# Design review of a minibinder against a Brucella/Ochrobactrum Tat signal domain protein

The starting design was a 71-residue minibinder set against a Tat (twin-arginine translocation) pathway signal sequence domain protein from the Brucella/Ochrobactrum group. All structures and binding effects were computed with a model, not measured.

Target sequence: MADSDNSTTLPFVTRRKILTGTAIALGALTFDAFANDTIEIEGSSDPVLALWRQWQETHLLMESHVRKAQSLEQQLAETLDYPCAKIELSDGEWVTAYSLTAIREIFDGVPNERAACSRAETEFAANQLRWDEADRAIGYSATVKAEHEAADRAANILDIMATTSSTSLAGVEAKLDAALREGSVWDDCSEFPWPQIRSALNDIIRLKQYQASGAPS

Starting binder sequence: MIRRIEITDEELKEALDKAFEENDEPTFEDVVDQLQTKPGRVVSGIDPRKVRDALYAESRKRGKFVPKNLR

A model of the two together, with the target as the first chain:
Amino acid sequence: MADSDNSTTLPFVTRRKILTGTAIALGALTFDAFANDTIEIEGSSDPVLALWRQWQETHLLMESHVRKAQSLEQQLAETLDYPCAKIELSDGEWVTAYSLTAIREIFDGVPNERAACSRAETEFAANQLRWDEADRAIGYSATVKAEHEAADRAANILDIMATTSSTSLAGVEAKLDAALREGSVWDDCSEFPWPQIRSALNDIIRLKQYQASGAPS
Amino acid sequence: MIRRIEITDEELKEALDKAFEENDEPTFEDVVDQLQTKPGRVVSGIDPRKVRDALYAESRKRGKFVPKNLR
């Protein structure tokens, strides 16, 4: 049977030495007799993998701060409600304003209501102060700051990864993985270039698995 | 004068969409401002728990908990 087109970018050699049995599990512990034909698969010396491990640790820390900050915000809101002012309108209806901008919009163009507007702004400020005091006590804003610091460190590592040459398939996989996780911030990985990059990552994972096992996967 | 007592699900969805168009990491205040500060809008009752929960759910759909400030 004639071979189909071998259009992959990786060298494909006809079936070369498939390691027997548990030798694949011990491959990181044995010397490779095929040194000139070997593509490093595990990447133990690949500088991109070291960067990716640092990035992933920092990224996971950032994610944990996100979850904690959301939990602390929920705790504040359930204990104190969000800062607000309750305003009685001239028709006797009540509204709740959650910002100074909303208070000013409610009183915009309403003559002779300066005292009511001032009372609403004072009430909002008092509630904001109570929120800020509780925030400091439980560390909500401090957690948000820690999240942003971790995010900045993670972004710096991504920049270094972009300019560091990979020496292994595992390092190439790490670059694509980090790019896709960063891209998920854009909310719509259904459009160019995300499907194309994800396809390339899937191909690298498959080809890496194939070379590690010595058999097609 | 017509005053709404509560927001509709359609109004909340629109406010979320606009908040995310303007900020890749909207806050509760950003979403509520879409609801309370439009010119000519009747000021409505707002359930802050519903707004917060919807904001978190929409953030998850868009970024799997990854903040958009990682660019």

The binder's second helix lay along the target's Thr96 to Ala102 segment, with binder Phe28, Val32 and the loop residue Ile46 gathered around target Tyr98. Its third helix met target Tyr82 and the helical face bearing Gln70, Glu73 and Gln74. Each variant was made from, and compared with, the best design so far, called the parent.

1. The first variant changed glutamate 29 to aspartate in the second helix, and arginine 52 to lysine and tyrosine 56 to leucine in the third. Glu29 had rested on target Ser99, Arg52 on Gln74, and Tyr56 on Gln70 while hydrogen bonding to Glu73. Were the binder to take on all three, the predicted result would be a large loss of binding. The model could not place the variant reliably, and no single substitution could be blamed.

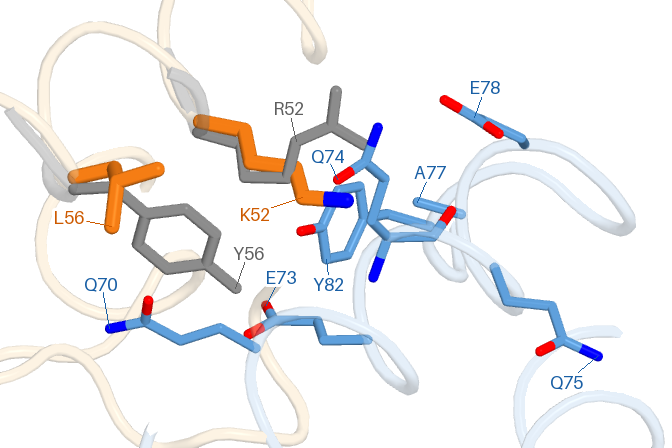
Arginine 52 to lysine and tyrosine 56 to leucine near target Gln70, Glu73 and Gln74, with old side chains gray, new ones orange and target residues blue. These views use one predicted model apiece and draw its polar contacts as dashes; the text follows the consensus of the predictions, so the two can differ.

2. This variant changed lysine 18 to alanine in the first helix, and phenylalanine 28 to leucine and glutamine 36 to valine in the second. Lys18 had no lasting contact, Phe28 lay against target Tyr82 and Tyr98, and Gln36 touched target Ala102 and hydrogen bonded to the backbone of Thr96 and Tyr98. Introducing the set sharply decreased predicted affinity. No dependable complex emerged. Leucine lacks the flat ring and valine the amide, so either loss may have mattered.

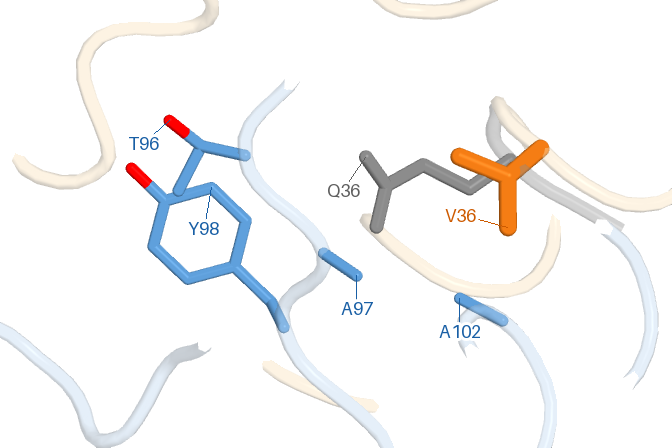
Glutamine 36 to valine beside target Thr96, Tyr98 and Ala102.

3. Arginine 52 to tyrosine alone replaced the side chain resting on target Gln74. This substitution within the binding region was predicted to strongly disfavor binding. The binder's placement became uncertain. A rigid ring may have fitted poorly where a flexible, positive chain had lain near target Glu73 and Glu78.

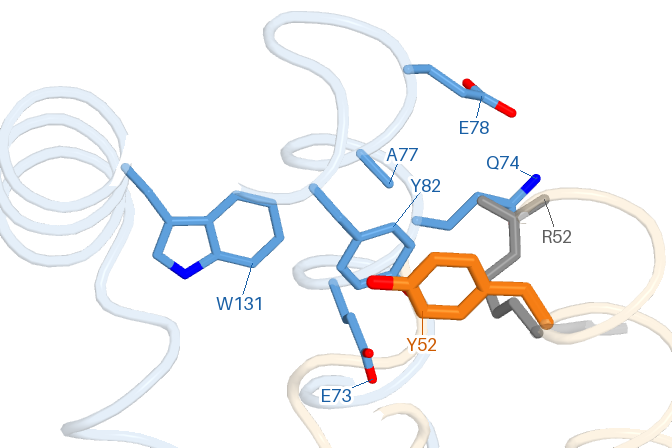
Arginine 52 to tyrosine among target Glu73, Gln74, Glu78 and Tyr82.

4. Tyrosine 56 to leucine alone altered the residue meeting target Gln70 and Glu73. Were the binder to adopt it, the expected result would be a loss of binding. The model found no convincing arrangement. Leucine's side chain cannot hydrogen bond to a glutamate, which suggested that hydrophobic bulk was not enough here.

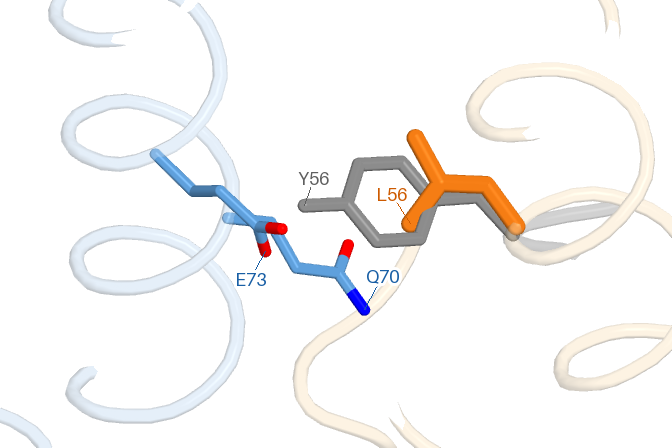
Tyrosine 56 to leucine beside target Gln70 and Glu73.

5. Methionine 1 to aspartate and asparagine 69 to aspartate, at loop positions without stable contacts, accompanied phenylalanine 28 to tyrosine, against target Tyr82 and Tyr98. Introducing them greatly decreased computed affinity and left no trustworthy pose. The added hydroxyl may have been costly to bury, or the added negative charges unwelcome on an acidic target, but these effects were not separated.

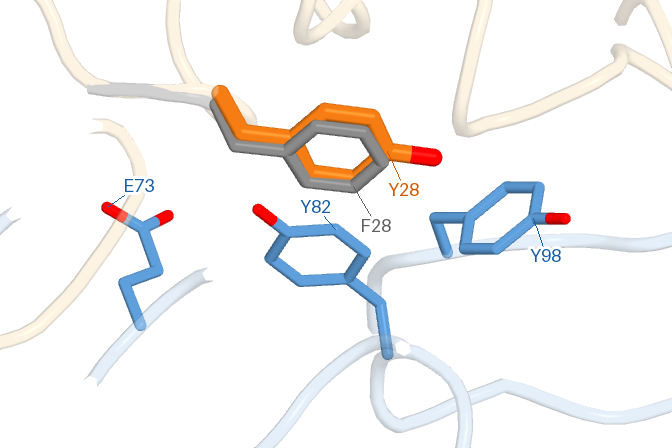
Phenylalanine 28 to tyrosine with target Glu73, Tyr82 and Tyr98.

6. Lysine 64 to methionine changed a loop residue that had no persistent contact. The substitution had a roughly neutral influence on modelled binding. The binder shifted and Met64 settled against target Ser184, but a nonpolar chain on a small polar residue apparently added little. It was not carried forward.

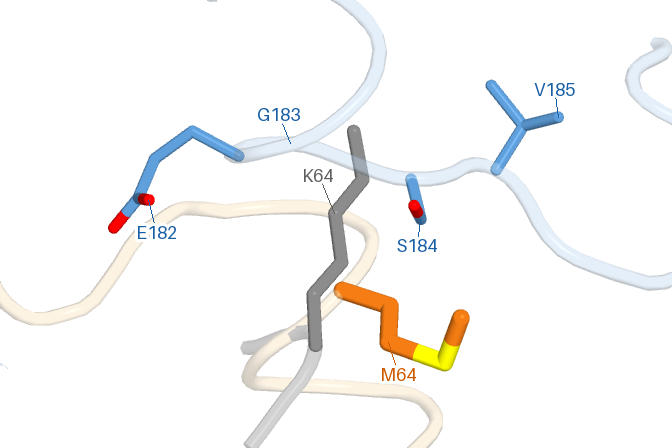
Lysine 64 to methionine near target Ser184 and Val185.

7. Glutamine 36 to methionine replaced the amide bonded to the backbone of target Thr96 and Tyr98. Were the binder to take this on, the predicted result would be a large loss of binding. No reliable pose remained. Methionine has similar reach without the amide, so the hydrogen bonds were probably what made glutamine valuable.

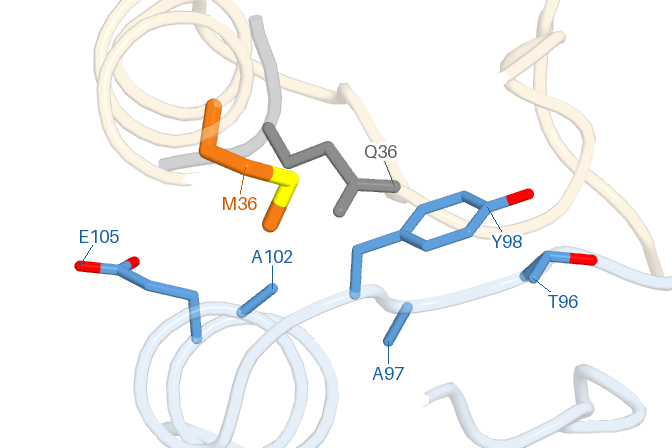
Glutamine 36 to methionine beside target Thr96, Tyr98 and Ala102.

8. This variant combined proline 48 to methionine, tyrosine 56 to leucine and proline 67 to alanine. In the third helix, Pro48 had touched target Tyr82, and Tyr56 had met target Gln70 and Glu73, while Pro67 sat in a loop without a regular partner. Introducing the three greatly decreased predicted affinity, and the binder could not be positioned with confidence. The loss exceeded that with Leu56 alone, suggesting a further cost from at least one proline replacement.

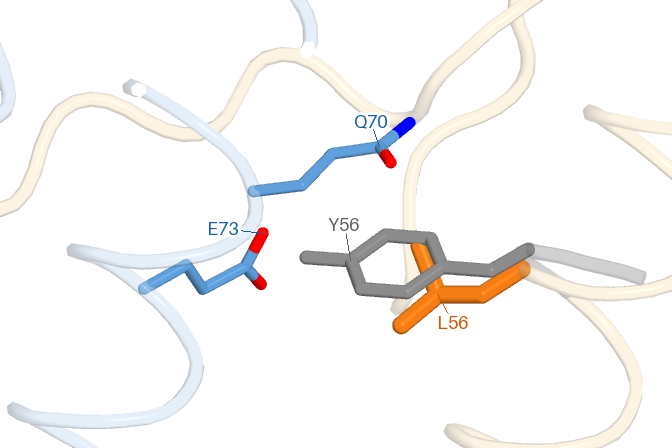
Tyrosine 56 to leucine facing target Gln70 and Glu73.

9. Glutamine 36 to valine, arginine 52 to lysine and tyrosine 56 to leucine changed residues that had engaged the target's Thr96 and Tyr98 backbone, its Gln74, and its Gln70 and Glu73, respectively. Together they strongly disfavored binding in the model. The new contacts could not be established. The result fitted the earlier losses at positions 36 and 56, but left lysine's own effect unknown.

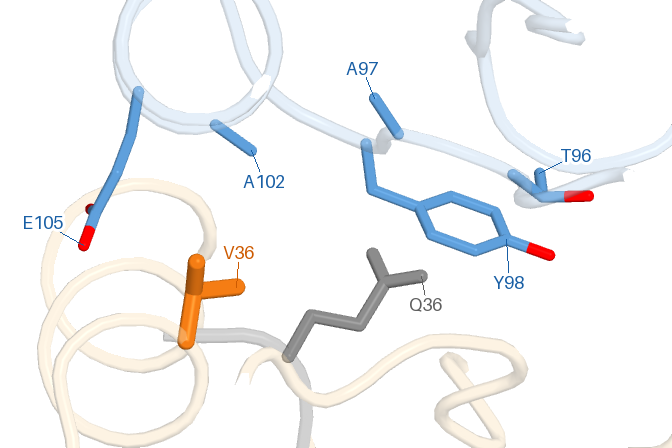
Glutamine 36 to valine with target Thr96, Tyr98, Ala102 and Glu105.

10. Arginine 52 to leucine changed the contact with target Gln74. Were the binder to carry it, the computed result would be weaker binding. Its placement was again unresolved, although the penalty was smaller than with tyrosine. Both replacements removed a positive charge near target glutamates, a plausible shared cause, though arginine's length and shape may also have counted.

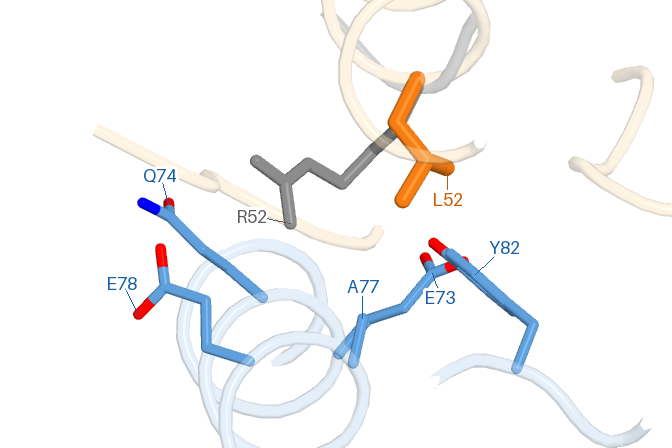
Arginine 52 to leucine among target Glu73, Gln74, Ala77 and Glu78.

11. Glutamate 25 to aspartate shortened a loop residue that had only grazed target His148. Introducing it increased predicted affinity. The binder shifted, and Asp25 hydrogen bonded to His148 while lying close to the like charge of target Glu147. The shorter chain probably placed its carboxylate well enough to outweigh that repulsion. This variant became the parent.

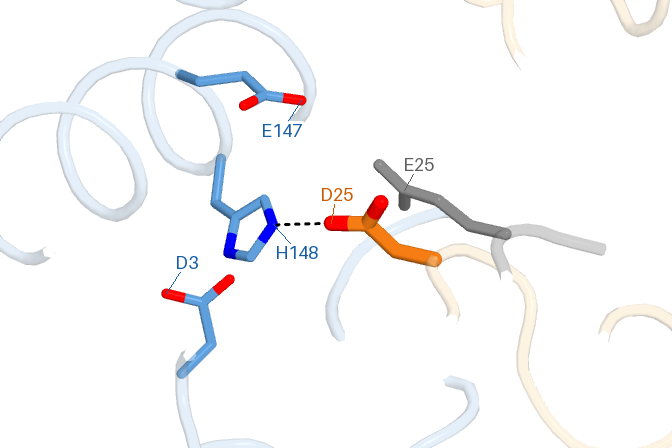
Glutamate 25 to aspartate beside target Glu147 and His148.

12. This variant changed isoleucine 5 to valine in the first strand, glutamate 11 to lysine in the first helix and proline 67 to glycine in the C-terminal loop. None of the old residues had held a stable contact. Together the substitutions favored modelled binding. In the shifted pose, Gly67 brushed target Trp194, binder Arg60 gained packing and a backbone hydrogen bond with target Trp186, and binder Thr37 lost contact with target Glu105. A more flexible loop may have helped, but no substitution was isolated. All three were carried forward.

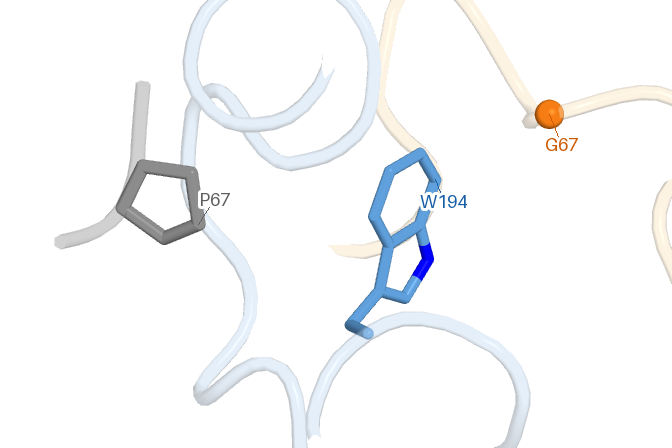
Proline 67 to glycine near target Trp194.

13. Lysine 11 to glutamate and aspartate 25 to glutamate restored two starting residues, alongside glutamate 29 to aspartate. Lys11 had no regular partner, Asp25 had bonded to target His148, and Glu29 had rested on target Ser99. Were the binder to take on these changes, the predicted result would be a large loss of binding. The pose moved, Glu25 only skimmed His148, Asp29 left Ser99 for a faint contact with target Tyr98, and binder Arg60 lost its hydrogen bond to target Trp186. The weakened contacts at positions 25 and 29 were plausible causes.

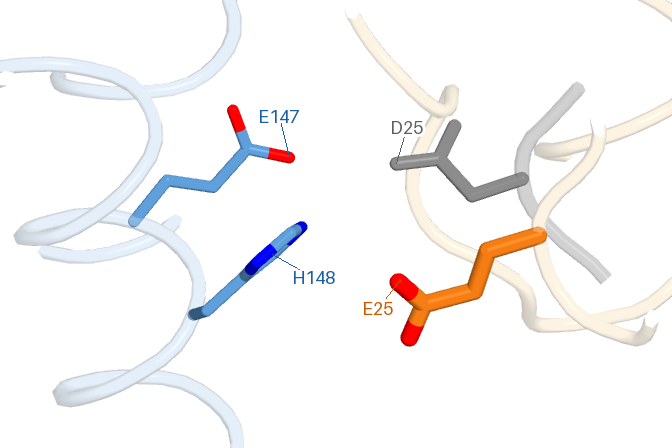
Aspartate 25 to glutamate beside target Glu147 and His148.

14. Arginine 41 to glutamate reversed a charge in the second strand, at a position with no sustained target contact. Introducing it increased predicted affinity. Glu41 found no lasting partner either. As the pose shifted, binder Arg4 lost salt bridges to target Asp91 and Glu93, and binder Arg60 lost its hydrogen bond to target Trp186. The contacts therefore did not explain the gain. This variant became the parent.

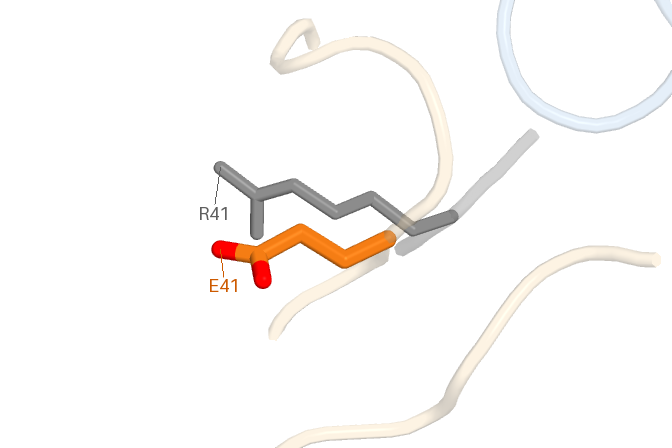
Arginine 41 to glutamate, with no target residue near enough to be drawn.

15. This variant combined phenylalanine 28 to leucine, tyrosine 56 to leucine and glycine 63 to lysine. Phe28 had lain against target Tyr82 and Tyr98, Tyr56 had hydrogen bonded to target Glu73 and the Gln70 backbone, and the loop residue Gly63 had grazed target Ser184 and Val185. These substitutions within the binding region were predicted to strongly disfavor binding. No credible complex was found. Removing both aromatic rings was a likely cause, though the lysine may have contributed.

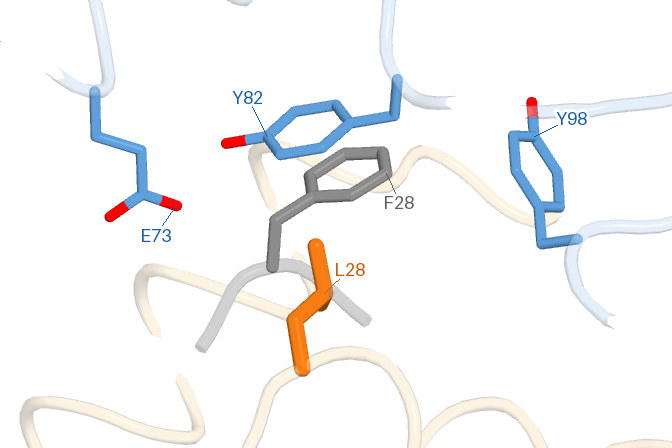
Phenylalanine 28 to leucine with target Glu73, Tyr82 and Tyr98.

The best design overall was variant 14, carrying isoleucine 5 to valine, glutamate 11 to lysine, glutamate 25 to aspartate, arginine 41 to glutamate and proline 67 to glycine. Its predicted binding was far better than the starting design's, and its interface was modelled with confidence.

Final binder sequence: MIRRVEITDEKLKEALDKAFEENDDPTFEDVVDQLQTKPGEVVSGIDPRKVRDALYAESRKRGKFVGKNLR

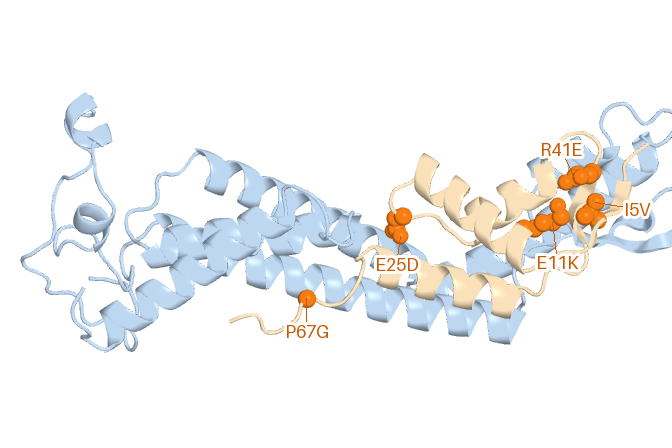
The whole final complex, with the target pale blue, the binder pale orange and side chains that differ from the start as orange spheres.

Against this target, the predictions favored keeping the central contacts and adjusting the periphery. The binder's interface rested on a phenyl ring at 28 against target Tyr82 and Tyr98, supported by nonpolar residues at 32, 46 and 48, with a glutamine amide at 36 for the target backbone, arginine at 52 over target Gln74, and tyrosine at 56 for target Gln70 and Glu73. Binder Glu29 and Asp33 met target Ser99, and aspartate at 25 suited target His148 better than glutamate did. The predictions argued against methionine at 36, leucine or tyrosine at 52, and leucine at 56. Replacing binder Phe28, Glu29 or Pro48 also looked risky, though that evidence came only from combined substitutions.